The binder covers a largely helical surface of a DUF4168 domain-containing protein from an unclassified Sphingomonas. Hydrophobic side chains line this surface, arginines flank it, and at one end the target chain finishes in a phenylalanine. The binder is a nanobody, numbered sequentially along its chain rather than by an antibody scheme. Every structure and every effect on binding here is computed, not measured.

The target sequence is: MAMTKCLIGPAAAFSAVVWPAAIPAQDAPLNPSYSQRDIHQYASALFEILAVRRVADGRLKAAPAAERPLIQRQAQTAMTTILAKHGLDEASFNRITAEVQRRPALRRDVRQQVMREGVGF

The starting nanobody is: QVQLVESGGGLVQAGGSLRLSCAASGRTDDTFNAGWFRQAPGKEREFVAAILWDEGWTYYADSVKGRFTISRDNAKNTVYLQMNSLKPEDTAVYYCAAKVLSLRGGRTSFRNYWGQGTQVTVSS

Predicted complex (target, then binder):
């Protein structure tokens, strides 16, 4: 039971959905090749999603229980919009995330691009 | 509005150390990512170091790896740059920068803020 590690899902729970478990290998090519454009699209989405998650987590900690469903919905809407803006959906994003978790060189490249997004002043 | 104020610059001999601070004040939307940049006279501003959200997300320019360390104290809304083994080539005005997320009604935007800079001079 691979629970609670999906980055994007209907639960909108924000719990532990960074770097989810690998997607079953039968649904993807063995060691798929990612271009710099693929890495850029994914990393740009990831940067924005991680930022939304940290803001939402902070707001949830401070919020009365009655306000939490709205905070969760707003964060979920933002993350879905971010994926679409970058030409991704939940399935494709999670599939790439699984590969990033499995492959250290890909993880390094993605991390570097996320950092470039974060310092692009 | 967010305001950034750098401090800790000064004159130091080669091989010495300095610690820069960047204090953030004003309204934020619960997260900011910070970086240090530097500009020597007649040169383009260049990236030095960044920290996104927490210490697990740090990045350094190759020219400063192993010598400089970026860190943050979220309780004080302050970012630090510890600069060790300083070289004359590190002489520059150092600028703090921050990227702050605004999340309203399911929409995101980022705003960038810059400090006024602090001079670091490394003598030989």
């Amino acid at each position: 039971m691979a629970m609670t590690k999906c980055l994007i899902g209907p639960a909108a729970a924000f719990s532990a959905v960074v770097w989810p478990a690998a997607i079953p290998a039968q649904d993807a090519p063995l060691n798929p090749s990612y271009s710099q454009r693929d890495i850029h699209q994914y990393a740009s989405a990831l940067f924005e999603i991680l930022a939304v998650r940290r803001v939402a987590d902070g707001r949830l900690k401070a919020a009365p229980a009655a306000e939490r469903p709205l905070i969760q919905r707003q964060a979920q809407t933002a993350m879905t919009t971010i994926l679409a803006k970058h030409g991704l959906d939940e399935a494709s994003f999670n599939r790439i995330t699984a590969e990033v978790q499995r492959r250290p060189a890909l993880r390094r490249d993605v991390r570097q691009q996320v950092m470039r997004e974060g310092v692009g002043f | 509005q967010v305001q950034l104020v750098e401090s800790g610059g000064g004159l130091v001999q080669a091989g010495g150390s300095l610690r820069l601070s960047c204090a953030a004040s004003g309204r934020t939307d619960d997260t900011f990512n910070a970086g240090w940049f530097r500009q020597a006279p007649g040169k383009e501003r260049e990236f030095v170091a960044a920290i996104l959200w927490d210490e697990g997300w740090t990045y350094y320019a190759d020219s400063v790896k192993g010598r400089f360390t970026i860190s943050r104290d979220n309780a004080k809304n302050t970012v630090y740059l510890q600069m060790n083994s300083l070289k004359p080539e590190d002489t520059a005005v150092y600028y703090c920068a921050a990227k702050v997320l605004s999340l309203r009604g399911g929409r995101t935007s980022f705003r960038n803020y810059w400090g006024q800079g602090t001079q670091v001079t490394v003598s030989s």

At the start, CDR3 lies along the target helix running from F47 to V55, CDR2 spans that helix and the one carrying target M115, and framework and CDR3 residues gather around target F121. Each trial mutates the working design, the best so far, and is compared with it.

## Trial 1: T31I and T108L

Is the variant with T31I and T108L expected to keep, gain or lose binding? It is predicted to gain, and becomes the working design.

In CDR3, T108 only grazes the target, whereas leucine settles against target A51 and V52, nonpolar partners that suit it. In CDR1, position 31 gives up target V55 for a backbone hydrogen bond to target R54. Binder D29 also bonds to that arginine, and binder F32 meets target F47 and L50, although CDR2 loses some packing. Either mutation could be responsible.

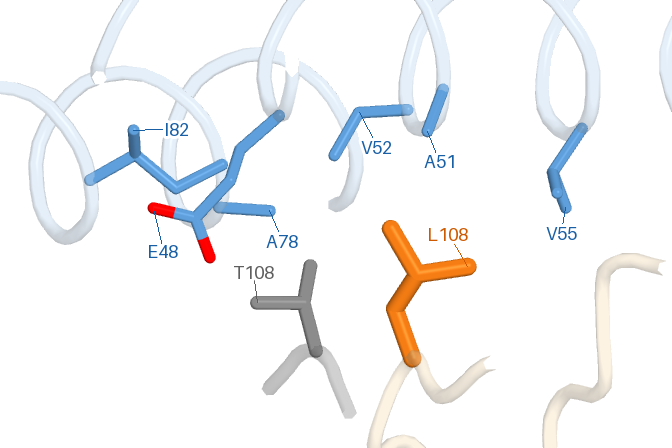
T108L beside target A51 and V52, with the old side chain gray, the new one orange and target residues blue. Here and below, any dashes link polar atoms that lie close in one sampled model; the text follows the consensus of the predictions, so the two can differ.

## Trial 2: K99P and L101F

Do K99P and L101F weaken or strengthen the binder's grip? Neither: the modelled grip is essentially unchanged, and the working design stays.

Binder K99 rests against target G118 and F121 and hydrogen-bonds to the backbone of target G120. Proline keeps only the F121 contact. Meanwhile, phenylalanine at 101 trades target R54 and V55 for target F47 and F121, so new aromatic packing may offset what the lysine supplied.

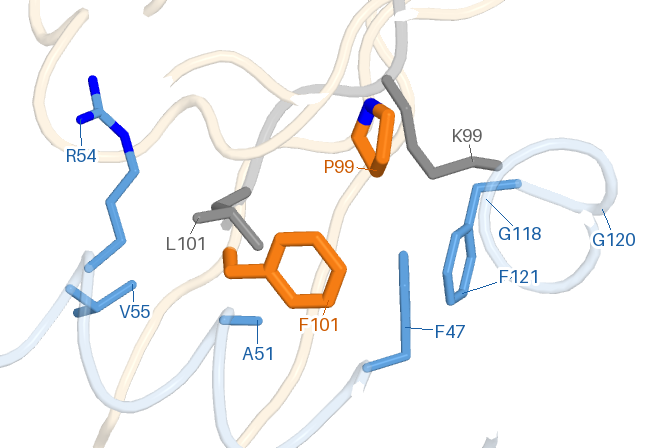
K99P and L101F with target F47, A51, G120 and F121.

## Trial 3: E55I and K99W

Could E55I and K99W give the binder a tighter hold? No, the predicted hold is far looser, and both are dropped.

Isoleucine at 55 finds target V17 and V18. Tryptophan at 99 lies on target V119 and lacks the lysine's hydrogen bond, while binder A97, N112 and W114 all lose target F121. The bulky ring may disrupt the seat for the target's tail, though its effect is not isolated.

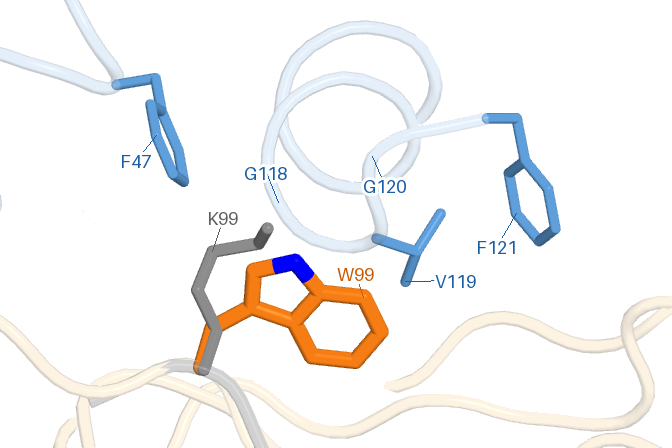
K99W near target G118, V119, G120 and F121.

## Trial 4: E55G and L108I

Would E55G and L108I help or hurt the interaction? They are predicted to hurt it, so neither is kept.

Isoleucine, which branches closer to the backbone than leucine, leaves target A51 and V52 for target I82. Shape may therefore matter at 108 as well as hydrophobicity. Glycine at 55 removes only a faint touch on target L50, but it could loosen CDR2, where L52 and W57 both lose target M115.

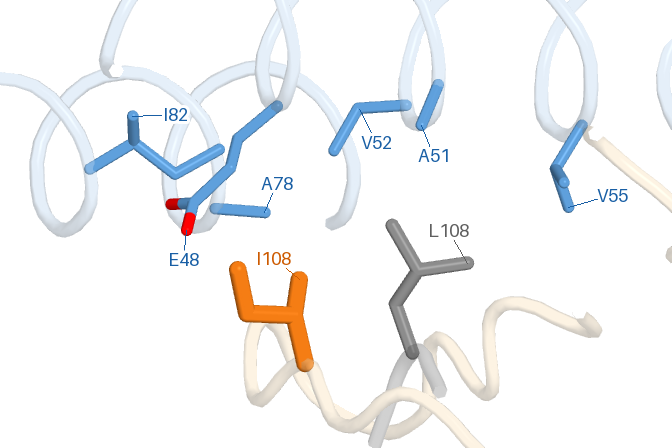
L108I with target A51, V52 and I82.

## Trial 5: D30T and I31A

Should D30T and I31A go into affinity maturation? They are optional, since computed binding seems unaffected, and the working design continues without them.

Position 30 skims target R54 as either aspartate or threonine. Alanine at 31 preserves the backbone hydrogen bond to that arginine, which suggests that the larger isoleucine side chain contributes little.

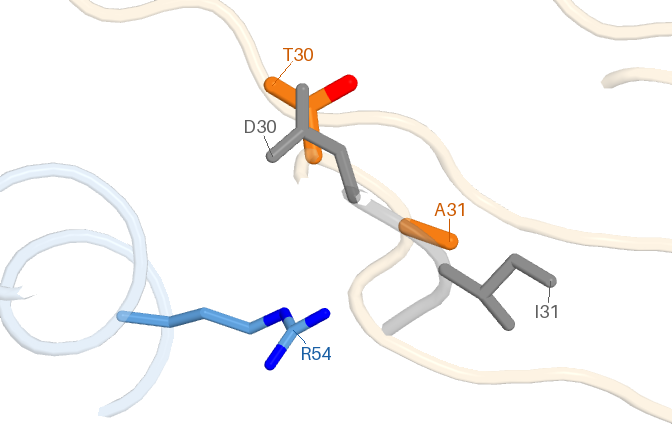
D30T and I31A beside target R54.

## Trial 6: K99P and L103S

Is complex formation favoured or disfavoured by K99P and L103S? It is strongly disfavoured in the prediction, and the pair is discarded.

Proline again loses target G118 and the bond to target G120. This time no new phenylalanine accompanies it, and small, polar serine gives up the packing of L103 on target V55. Binder L108 also loses target A51. The contrast with trial 2 suggests that L103 matters, that F101 compensates for proline, or both.

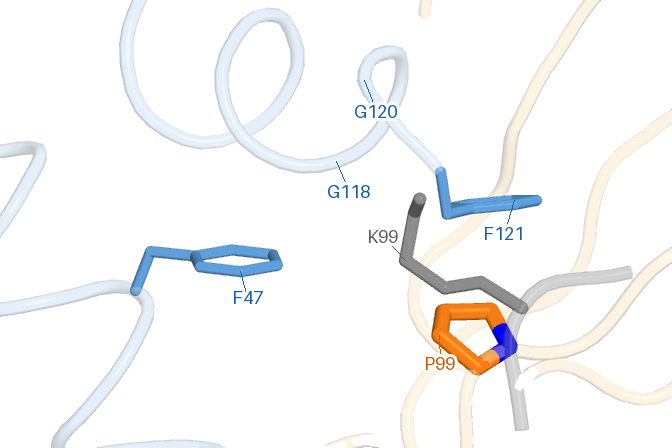
K99P with target F47, G118, G120 and F121.

## Trial 7: I31Q and N112W

Should we expect I31Q and N112W to preserve, raise or lower binding? A loss is predicted, so the working design stands.

Tryptophan at 112 touches target F121, as asparagine already does. Glutamine at 31 lies against target R54 and V55, but the backbone bonds from binder positions 29 and 31 to that arginine disappear, and binder F32 leaves target F47 and L50. Undoing the CDR1 arrangement from trial 1 is a plausible cause.

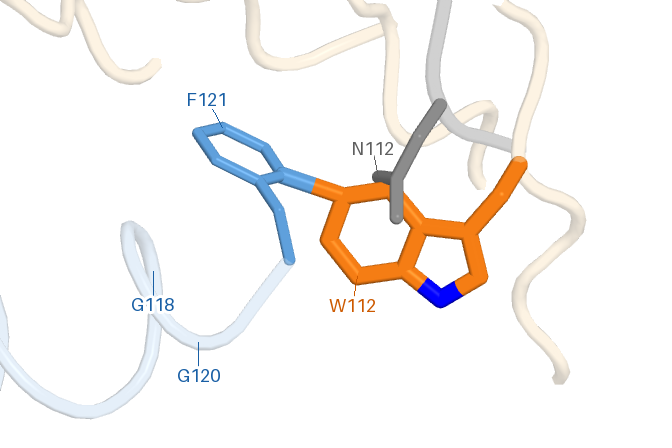
N112W near target G118, G120 and F121.

## Trial 8: W57A and F110V

Is the grip stronger or weaker with W57A and F110V? It is modelled as weaker, and both aromatic residues stay.

Binder W57 spreads across target R111, V114 and M115, while alanine makes no lasting contact. Binder F110 covers target F47 and A51, while valine scarcely reaches the former. A new backbone bond between binder G106 and target A78 apparently cannot replace these broad nonpolar surfaces.

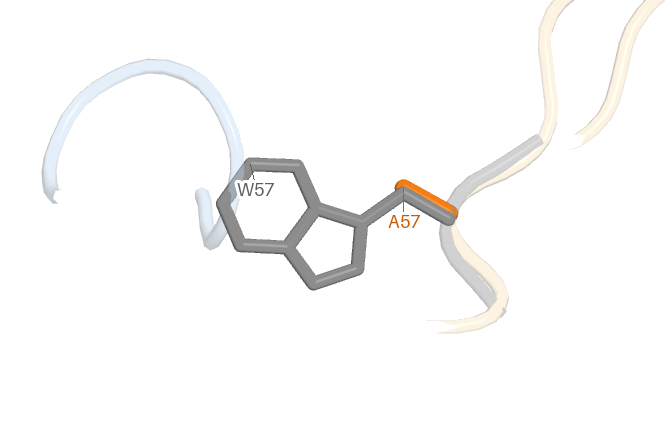
W57A, with the old binder laid onto the new pose and no target residue near enough to draw.

## Trial 9: Y59D and K99V

Might Y59D and K99V tighten the hold? No, it is predicted to be much looser, and neither is adopted.

Binder Y59 lies along target M115, R116 and V119 and hydrogen-bonds to the arginine. Aspartate forms a salt bridge there but loses target V119. Valine at 99 loses target F121 and the bond to target G120, and the whole binder shifts. A charge pair seems poor compensation for these combined losses.

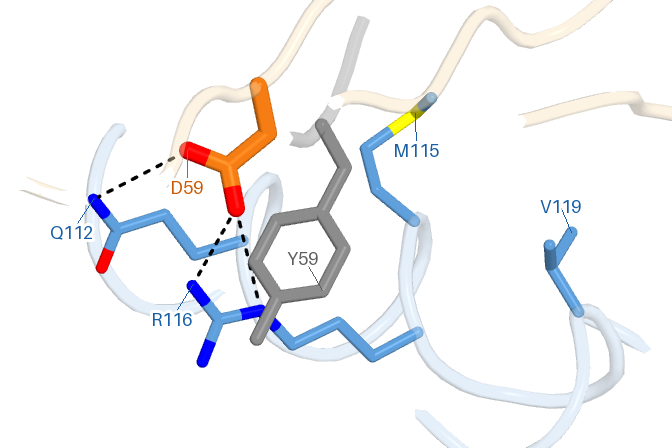
Y59D with target Q112, M115, R116 and V119.

## Trial 10: F32H

Does F32H help or hurt? Neither, really: predicted binding is similar, and the working design is unchanged.

Histidine keeps the phenylalanine's packing on target F47, L50 and A51 and adds a hydrogen bond to the backbone of target F47. The cost of burying a more polar ring may cancel the value of that bond.

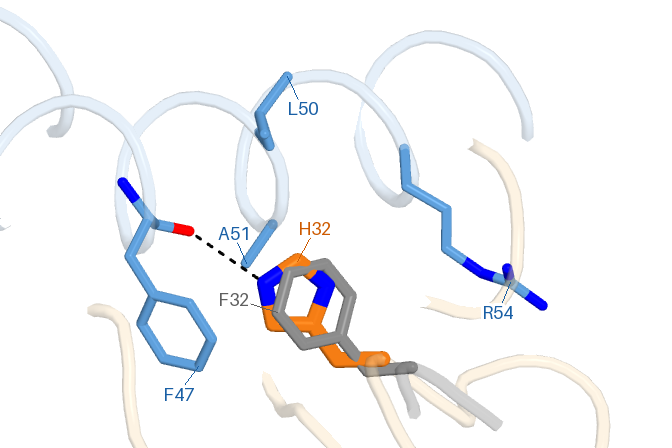
F32H beside target F47, L50, A51 and R54.

## Trial 11: N33M

Does N33M belong in an affinity-maturation round? Yes, it is predicted to boost binding, and it joins the working design.

Asparagine hydrogen-bonds to the backbone of target G118. Methionine gives up that bond and extends its flexible, nonpolar side chain against target M115, G118 and F121. As the only mutation, it earns the credit, probably because it fills a hydrophobic space between the target's helix and tail.

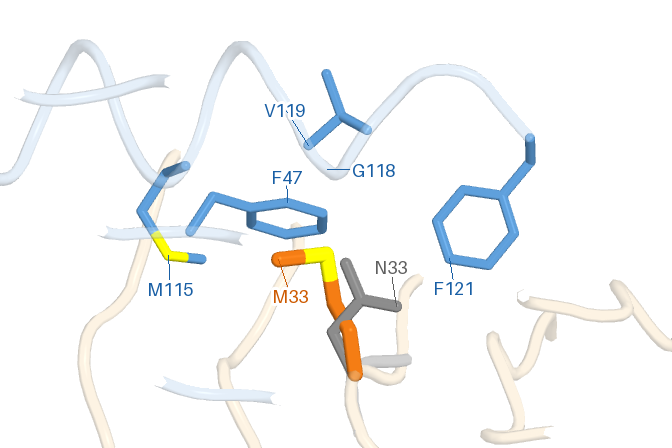
N33M among target M115, G118 and F121.

## Trial 12: L52N and E55G

Do L52N and E55G favour or disfavour the complex? The prediction disfavours it, and both are left behind.

Asparagine at 52 still touches target M115, but places a polar amide against a nonpolar side chain. Glycine again loses the light touch on target L50, and binder M33 slips off target F121. Both trials containing E55G fare worse, though neither separates it from its partner.

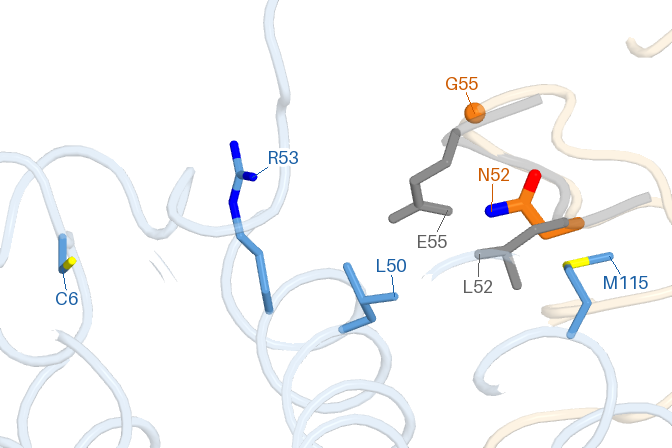
L52N and E55G with target L50, R53 and M115.

## Trial 13: W57D and K99T

Is binding likely to be kept, gained or lost with W57D and K99T? A large loss is expected, so the working design stays.

Aspartate forms a salt bridge with target R111 but abandons the tryptophan's packing on target L50, V114 and M115. Threonine at 99 hardly reaches target G118, and both it and binder M33 lose target F121. As in trial 9, a new salt bridge fails to rescue a design that sheds packing.

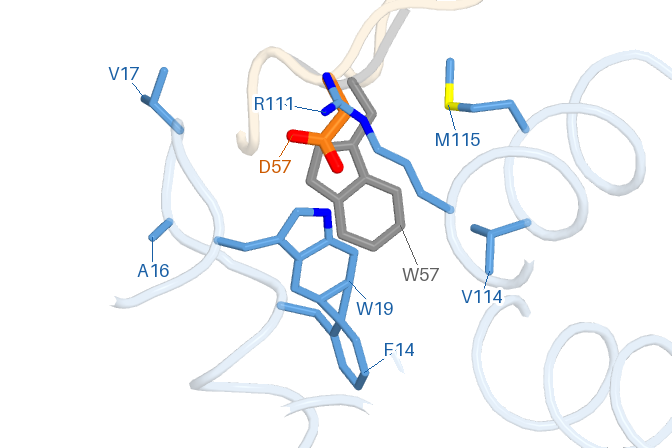
W57D with target R111, V114 and M115.

## Trial 14: F32H

With M33 now next door, does F32H weaken or strengthen the grip? The computed grip is again about the same, and the mutation is not taken up here.

Histidine repeats its packing and its bond to the backbone of target F47. Nearby, binder M33 gains target V119 while binder L101 loses target R54. The site appears to accept either ring.

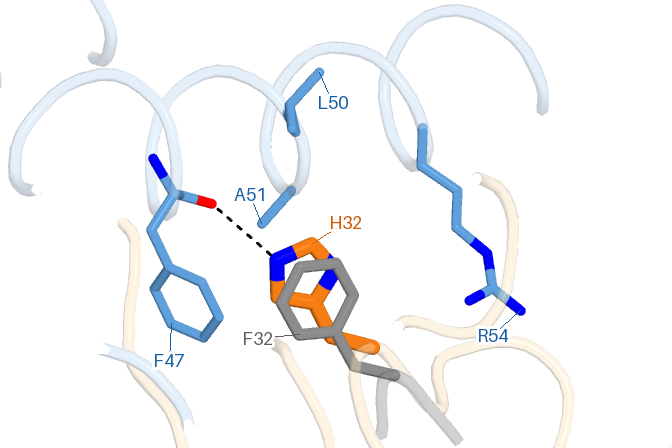
F32H with target F47, L50, A51 and R54.

## Trial 15: I31D and M33Y

Could I31D and M33Y secure a firmer hold? No, the predicted hold stays similar, and I31 and M33 remain.

Aspartate keeps the backbone bond to target R54. Tyrosine covers the methionine's partners, adds target F47, and hydrogen-bonds to the backbones of target M115 and V119. The contacts do not explain why these additions bring no gain.

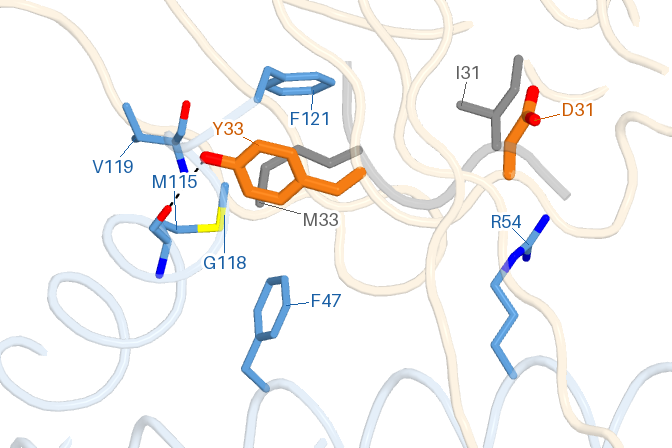
I31D and M33Y with target F47, R54, M115, V119 and F121.

## Trial 16: F32H and L101A

Would F32H together with L101A help or hurt? The pair is predicted to help, and both enter the working design.

Histidine makes its familiar contacts. Binder L101 presses on target A51, R54 and V55, whereas alanine only brushes that helix. Elsewhere, binder D30 gains target V55, binder M33 gains target V119, and binder L52 gains target F47. Since F32H alone is neutral, the gain points to L101A, by itself or with histidine. The smaller side chain may let neighbouring loops settle closer.

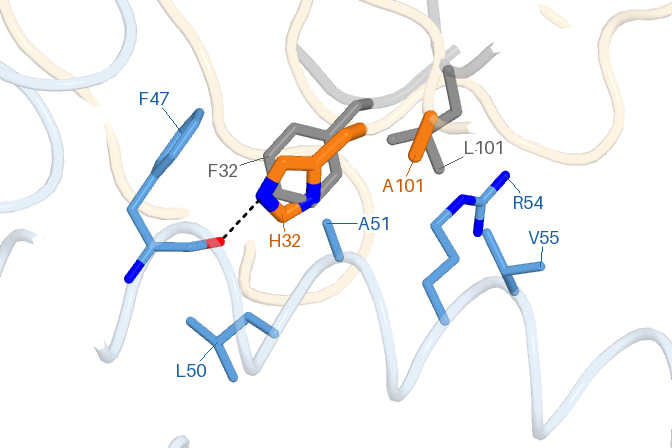
F32H and L101A beside target F47, A51, R54 and V55.

## What this target wants

The best design carries T31I, F32H, N33M, L101A and T108L. Its interface is confidently modelled, and its predicted binding is far better than at the start.

Its sequence is: QVQLVESGGGLVQAGGSLRLSCAASGRTDDIHMAGWFRQAPGKEREFVAAILWDEGWTYYADSVKGRFTISRDNAKNTVYLQMNSLKPEDTAVYYCAAKVASLRGGRLSFRNYWGQGTQVTVSS

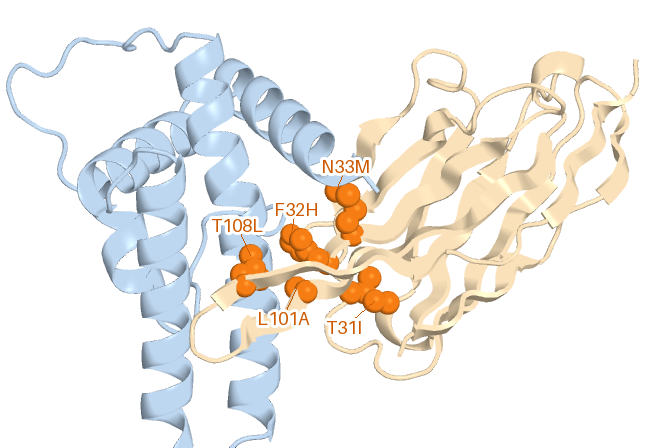
The final complex, with the target pale blue, the binder pale orange and side chains that differ from the start as orange spheres.

The predictions favour nonpolar cover over two neighbouring patches. Along the target helix from F47 to V55, that means leucines at binder positions 103 and 108, phenylalanine at 110, and a ring at 32, with histidine there best paired with a small alanine at 101. Target R54 takes backbone hydrogen bonds from CDR1, which survive with isoleucine, alanine or aspartate at 31.

Around target M115 and the tail ending in F121, the predictions favour binder W57 and Y59, leucine at 52, and methionine at 33, where tyrosine also appears tolerated. Binder F37, A97, K99, N112 and W114 enclose the terminal phenylalanine. Lysine is the safest choice at 99, since every design replacing it fares far worse except the one that also carries L101F.

The cautions come from paired mutations, so they are less certain. The predictions discourage trading CDR2's aromatic rings for salt bridges, making its L52 or CDR3's L103 polar, placing glycine at 55, and disturbing CDR1's backbone bonds. Extra hydrogen bonds alone bring no clear predicted gain on this surface, and well-fitted hydrophobic side chains are the better prospect.